# Shaping a minibinder against a Fido domain-containing protein

Near the end of one helix of the target, a Fido domain-containing protein, sits a glutamate that offers a partner both a charged side chain and an accessible backbone. In the starting model, both helices of a 64-residue minibinder met this glutamate and covered the largely hydrophobic surface beside it.

Target sequence: MSLISSTFVIAVHDEILLQTGVGRTGCHIEKLESVLSRIDQQMYYSNVSDIFEIAAWFGIAISKGHAFVDGNKRTGLAVMLTYLEIQGVTIQEQTGLDDLMVDIVESQEEHELLAKIVAEFLYELSII

Starting binder sequence: NSRRRWMAILFNVLRKVKEGVIEALEEELEEETDEEVAEELEEIIEIWEGAKERNDEGEERFLQ

Modelled complex:
């Protein structure tokens, strides 16, 4: 919960743009904090303790939350993976993750169902 | 191989940011005088060091 702070997310975002050279910088801090608060609310109200489902919420909320001018999708991916690493998980098949993030951003599914779908995909990547 | 290039960048980004987090936490630990808070900081540092190790493991598998 507190291990993924807004400061951390901004640092990831800024470093992605620096190393790739693609995208405009800029962050709406209050929107980012609202995005992260919404993740905490999901864990609390929905009794979500599955680490893959929580990771999925980070990916969904950050990529679709529009807190950054550019790089929301890439930042969402990076933070999702960091959460899993913090929980002791190494994702073993990472080549499909860009396609996953496109599917997340384009999805019309309600976020609770989408999080479960993404969680299953992440779990399958972790055991191969 | 733009996909492979992006993945290599992602591993490096995450390593660099995790190192920054660990360094900041180690600085906080050096200044901390409350033993309970210091123990919490040490546990948090261990968590982030473990995350960095898993990032390195993922990178090694990717490069094979």
């Amino acid at each position: 919960m507190s291990l993924i702070s807004s400061t951390f997310v901004i640092a990831v975002h800024d470093e992605i743009l620096l190393q790739t050279g693609v995208g405009r910088t800029g962050c709406h801090i209050e929107k980012l904090e609202s995005v992260l608060s919404r993740i905490d609310q999901q864990m609390y109200y929905s009794n979500v303790s599955d680490i893959f489902e929580i990771a999925a919420w980070f990916g969904i909320a950050i990529s679709k939350g529009h807190a950054f001018v550019d790089g929301n999708k890439r930042t969402g991916l990076a933070v999702m993976l960091t959460y899993l690493e913090i929980q002791g998980v190494t994702i073993q098949e990472q080549t499909g993750l860009d396609d996953l993030m496109v599917d997340i951003v384009e999805s019309q599914e309600e976020h609770e169902l989408l999080a479960k779908i993404v969680a299953e995909f992440l779990y399958e990547l972790s055991i191969i | 191989n733009s996909r492979r290039r992006w993945m290599a960048i992602l591993f490096n980004v995450l390593r660099k940011v995790k190192e920054g987090v660990i360094e900041a936490l180690e600085e906080e630990l050096e200044e901390e005088t409350d033993e309970e808070v210091a123990e919490e900081l040490e546990e948090i540092i261990e968590i982030w060091e473990g995350a960095k190790e898993r990032n390195d493991e993922g990178e090694e598998r990717f490069l094979q």

All structures and all gains or losses in binding came from computation, not experiment. Each round made one mutation in the best design so far and was judged against that design.

## The middle of helix 1 and the target's loop

Round 1 changed binder Leu10 to Pro, and predicted affinity decreased sharply. The leucine, in helix 1, had rested against target Leu77 and Ala78, whereas the variant could not be placed reliably on the target. Proline lacks the backbone amide hydrogen that a helix uses, so it probably distorted the helix as well as removing hydrophobic contact.

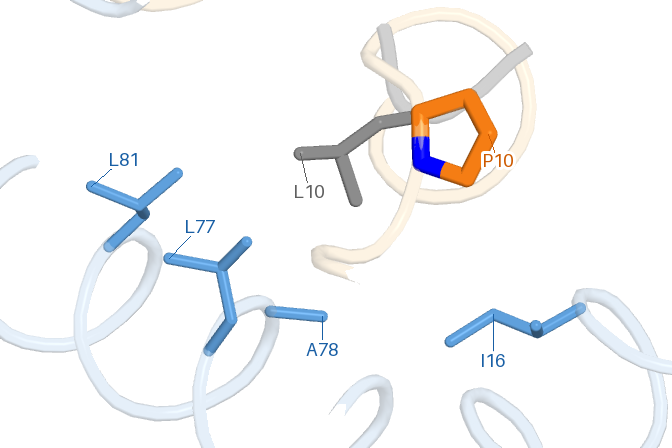
Leu10 to Pro, overlaid on the earlier pose, with the old side chain in gray, the new in orange, and target Ile16, Leu77, Ala78 and Leu81 in blue. The close-ups each come from a single predicted structure, whose polar contacts are dashed; the text goes by what most predictions agree on, which may be fewer bonds.

In round 2, mutating Arg54 to Glu in the binder's helix 2 made the modelled interaction much weaker. The arginine had hydrogen-bonded to the backbone of target Glu85 and lain against that residue and the loop residues Gly88 and Val89. No dependable binding mode emerged for the variant. A carboxylate cannot donate that hydrogen bond and may have been repelled by Glu85.

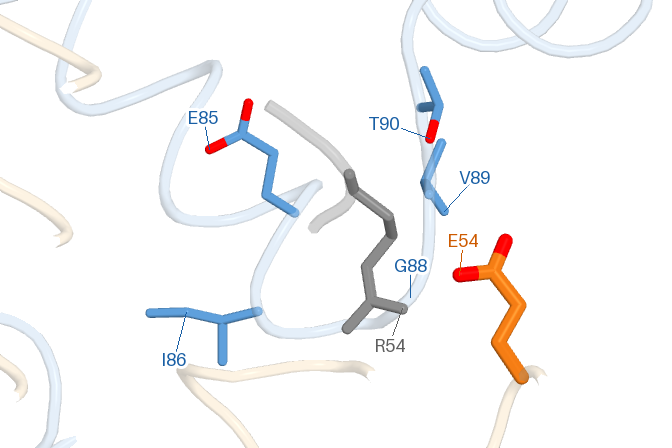
Arg54 to Glu, overlaid on the earlier pose beside target Glu85, Gly88 and Val89.

Round 3 took binder Arg54 to Lys, and computed binding went down. Lysine still touched target Glu85 and Gly88 but lost Val89 and the backbone hydrogen bond. Positive charge alone apparently could not replace the reach and bonding geometry of arginine's guanidinium group.

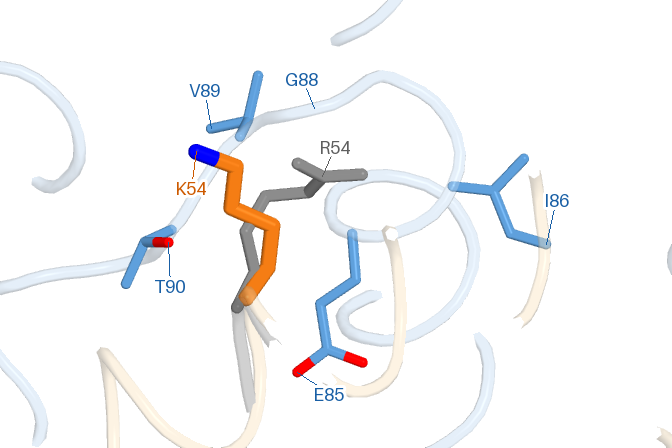
Arg54 to Lys, with target Glu85, Gly88 and Val89.

With binder Arg54 to Asp, in round 4, predicted affinity fell steeply, and the model gave no trustworthy placement. Aspartate is short, acidic and unable to donate the bond to target Glu85. Together, the substitutions suggested that both charge and hydrogen bonding mattered here.

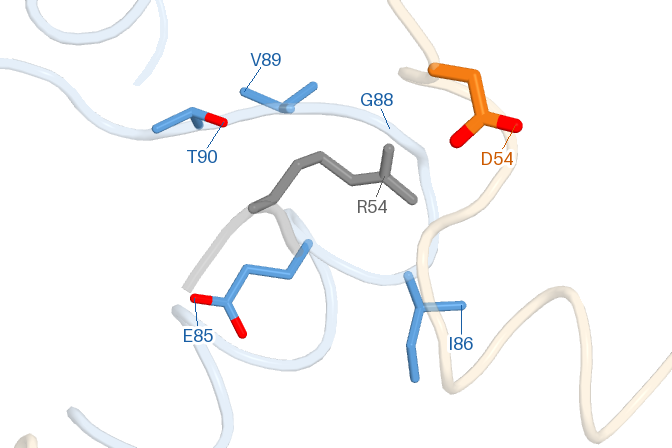
Arg54 to Asp, superimposed on the earlier pose near target Glu85, Gly88 and Val89.

Round 5 mutated binder Leu10 to Ile, and the modelled interaction got weaker. The side chain traded target Leu77 and Ala78 for Ile16, while binder Trp6 lost its contact with Ile16 and its hydrogen bond to target Asp98. Isoleucine matches leucine in size but branches closer to the backbone, so shape seemed to count. The starting design remained the best so far.

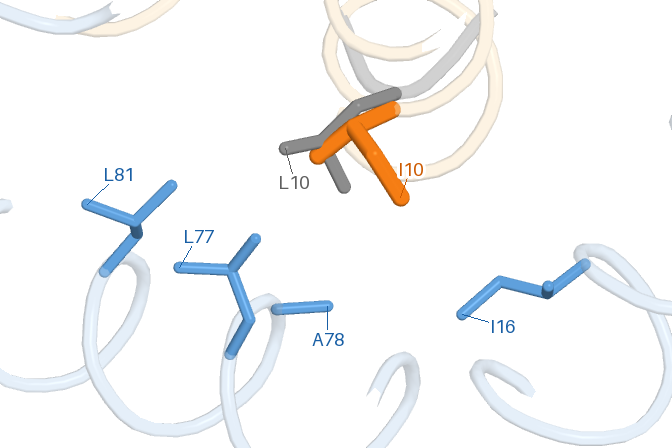
Leu10 to Ile, among target Ile16, Leu77, Ala78 and Leu81.

## Glutamines at the rim

Round 6 changed Arg61 to Leu near the end of the binder's helix 2, and predicted affinity increased greatly. Arginine had both touched and hydrogen-bonded to target Gln92; leucine kept only the packing. The contacts alone did not explain the gain. Possibly an exposed hydrogen bond was worth little, and leucine covered the loop without the cost of drawing a charge out of water. The mutation was carried forward.

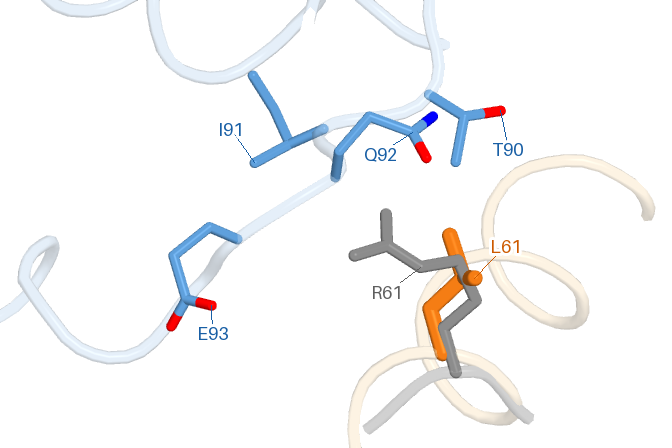
Arg61 to Leu, beside target Thr90, Ile91, Gln92 and Glu93.

When round 7 took binder Asn12 to Leu, computed binding went down. This helix 1 asparagine had hydrogen-bonded to target Gln19 at the start, but only grazed it in the best design so far, as did the leucine. The mutation probably left a hydrophobic group in solvent with little to cover.

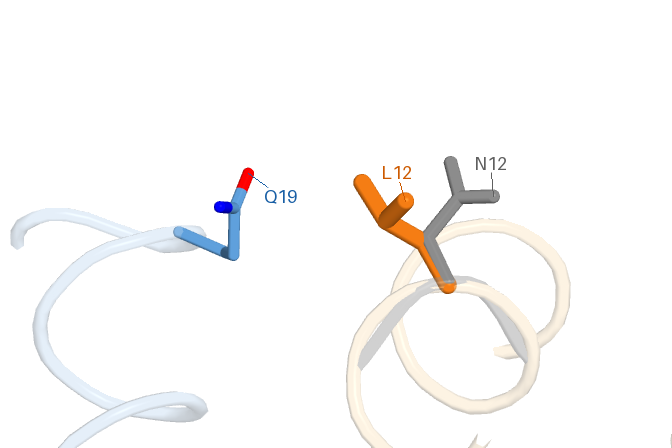
Asn12 to Leu, near target Gln19.

## The hydrophobic face and its polar borders

Round 8 mutated Trp48 to Ile in the binder's helix 2, and the modelled interaction became far weaker. The tryptophan had spanned target Leu3, Phe8, Thr82 and Ile86, and without it the binder's position was uncertain. Isoleucine, though hydrophobic, was presumably too small to cover so broad a patch.

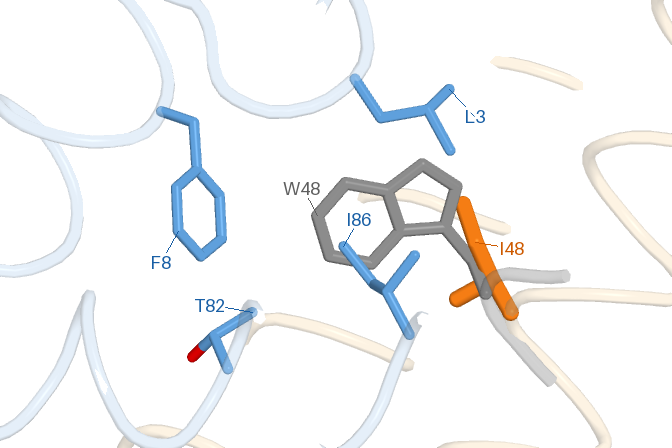
Trp48 to Ile, overlaid on the earlier pose with target Leu3, Phe8, Thr82 and Ile86.

Binder Lys16 to Ala, in round 9, brought a large decrease in predicted affinity. Alanine still touched target Glu15 but could not keep the lysine's salt bridge to it. Binder Leu14 also lost target Val12, and binder Ile44 lost target Leu3, so the penalty may have combined a missing charge pair with looser packing elsewhere.

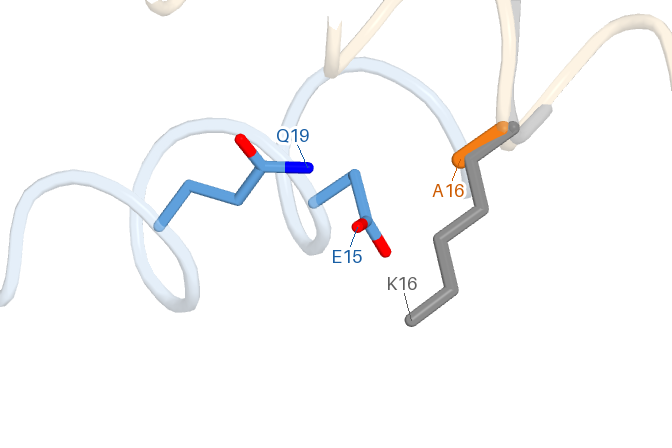
Lys16 to Ala, with target Glu15 and Gln19.

Round 10 changed binder Ile9 to Thr, and computed binding dropped. The contact made by this helix 1 position moved from target Thr20 to Gln19. The smaller, more polar threonine was probably a poorer cover for the methyl group of Thr20.

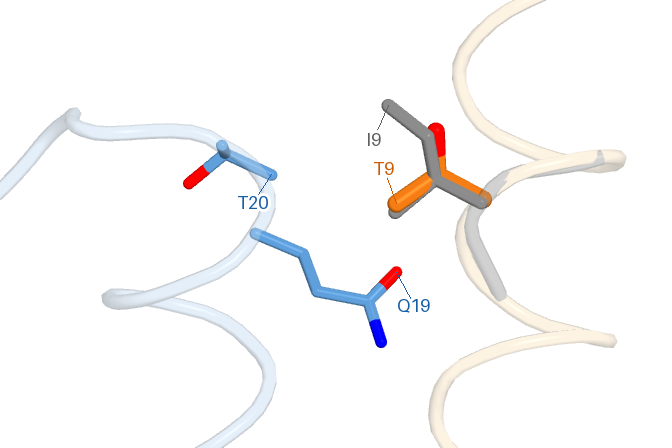
Ile9 to Thr, beside target Gln19 and Thr20.

In round 11, binder Trp6 to Asn weakened the modelled interaction greatly. Early in helix 1, the tryptophan had lain against target Ile16, Thr20 and Arg74 and hydrogen-bonded to Asp98. Asparagine merely brushed Asp98, suggesting that a small polar group could not stand in for the broad indole ring. Leu61 was still the only change retained.

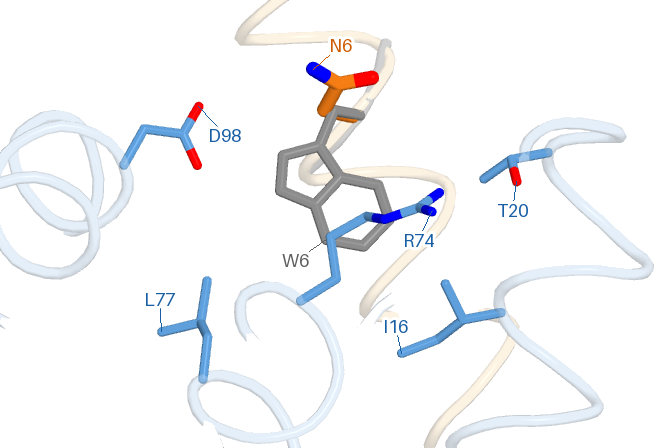
Trp6 to Asn, among target Ile16, Thr20, Arg74, Leu77 and Asp98.

Round 12 mutated Lys18 to Tyr in the binder's helix 1, and computed binding went up. A salt bridge to target Glu85 gave way to packing against Phe8 and Thr82 and hydrogen bonds to Thr82 and Glu85. Tyrosine seemed to suit this border, with a ring for the nonpolar side and a hydroxyl for the polar one.

Other contacts shifted too and may have contributed. Binder Trp6 gained target Leu77, binder Asn55 gained target Glu85, and binder Met7 moved from target Gln94 to Glu93. Binder Phe11 and Leu14 lost target Gln94 and Ala78, respectively. Tyr18 joined Leu61 in the best design so far.

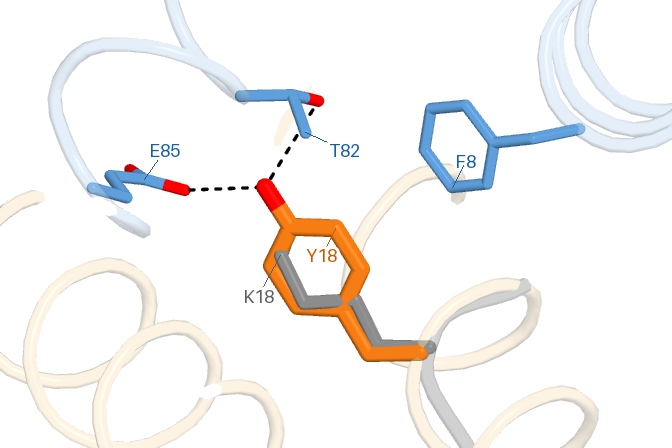
Lys18 to Tyr, with target Phe8, Thr82 and Glu85.

## The flanks of the two helices

After round 13 changed binder Gly20 to Arg, predicted affinity was essentially unchanged. The glycine, in helix 1, had no lasting contact with the target. Arginine formed a salt bridge to target Glu15, and binder Ile44 gained contact with target Leu3. The cost of desolvating and ordering a flexible side chain may have offset these additions.

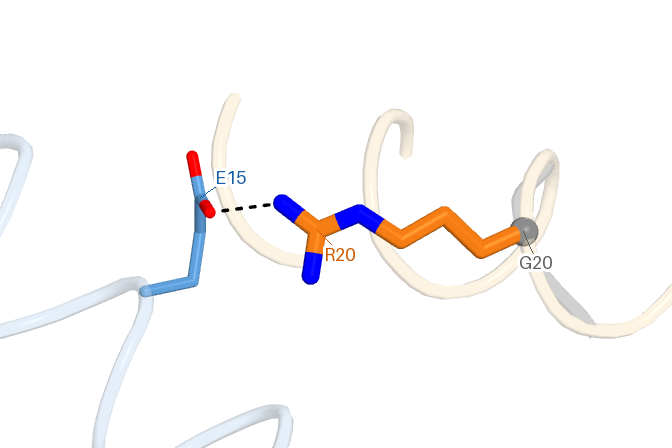
Gly20 to Arg, near target Glu15.

Round 14 took binder Ile9 to Arg, and the modelled interaction got weaker. Isoleucine had sat against target Thr20, but arginine only skimmed Gln19 and Thr20, and binder Trp6 lost target Leu77. Like the threonine result, this pointed to a preference for nonpolar packing at this position.

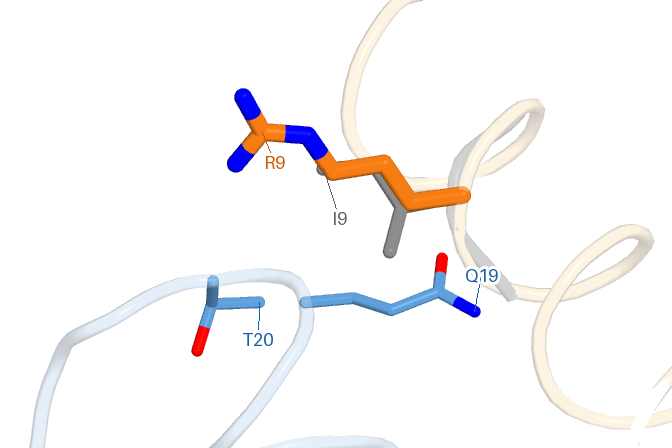
Ile9 to Arg, beside target Gln19 and Thr20.

Binder Glu36 to Ala, in round 15, left computed binding about level. Neither side chain at this helix 2 position made a persistent contact with the target, which probably explains the indifference.

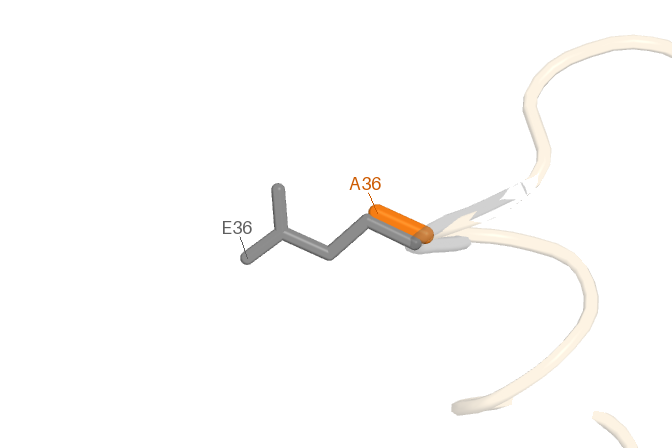
Glu36 to Ala, with no target residue near enough to show.

Round 16 mutated Glu57 to Arg in the binder's helix 2, and predicted affinity held roughly steady. Arginine kept the packing against target Thr90 but lost the hydrogen bond to it, implying that this bond contributed little on balance. None of the mutations after Tyr18 was kept.

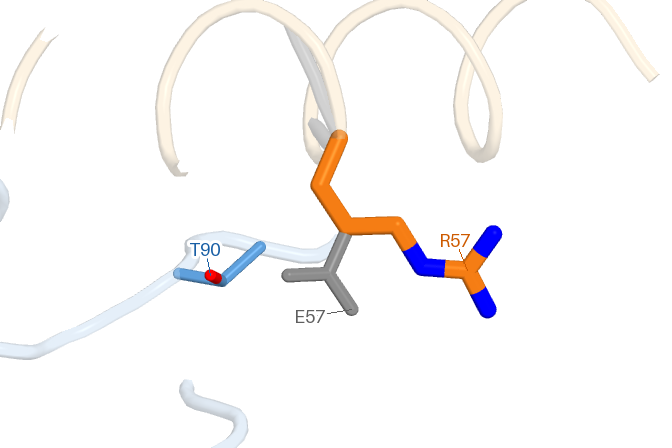
Glu57 to Arg, next to target Thr90.

## The whole interface

The best design overall combined Arg61 to Leu with Lys18 to Tyr. Its predicted affinity was far higher than that of the starting design, and its interface was modelled with confidence.

Final binder sequence: NSRRRWMAILFNVLRKVYEGVIEALEEELEEETDEEVAEELEEIIEIWEGAKERNDEGEELFLQ

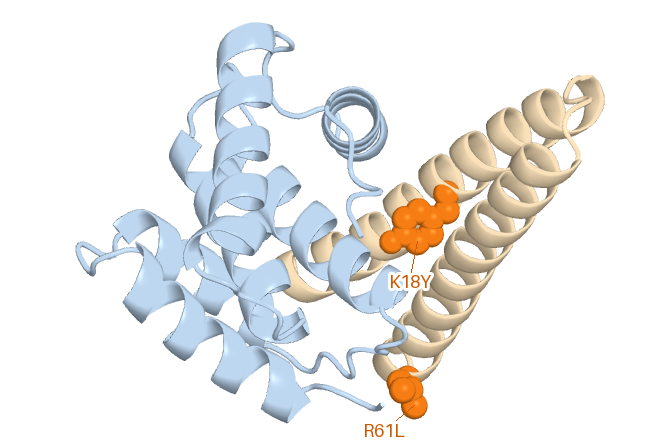
The final complex, with the target in pale blue, the binder in pale orange, and binder Tyr18 and Leu61 as orange spheres.

The predictions favored a large aromatic anchor on each binder helix: Trp6 against target Ile16, Thr20, Arg74 and Leu77, and Trp48 against target Leu3, Phe8, Thr82 and Ile86. Near the first, they preferred nonpolar isoleucine at binder position 9 and the particular shape of leucine at 10. Around target Glu85, they favored binder Arg54 to bond with the backbone and Tyr18 to combine packing with hydrogen bonds. Leucine was preferred to arginine at binder position 61, beside target Gln92. Lysine was preferred to alanine at 16, beside target Glu15, although the final model showed packing there without the salt bridge.

The changes to avoid, by these predictions, were shrinking either tryptophan or giving the binder proline at 10, an acid at 54, a polar residue at 9 or leucine at 12. An extra salt bridge from position 20 brought no clear computed benefit, while positions 36 and 57 tolerated the substitutions tried.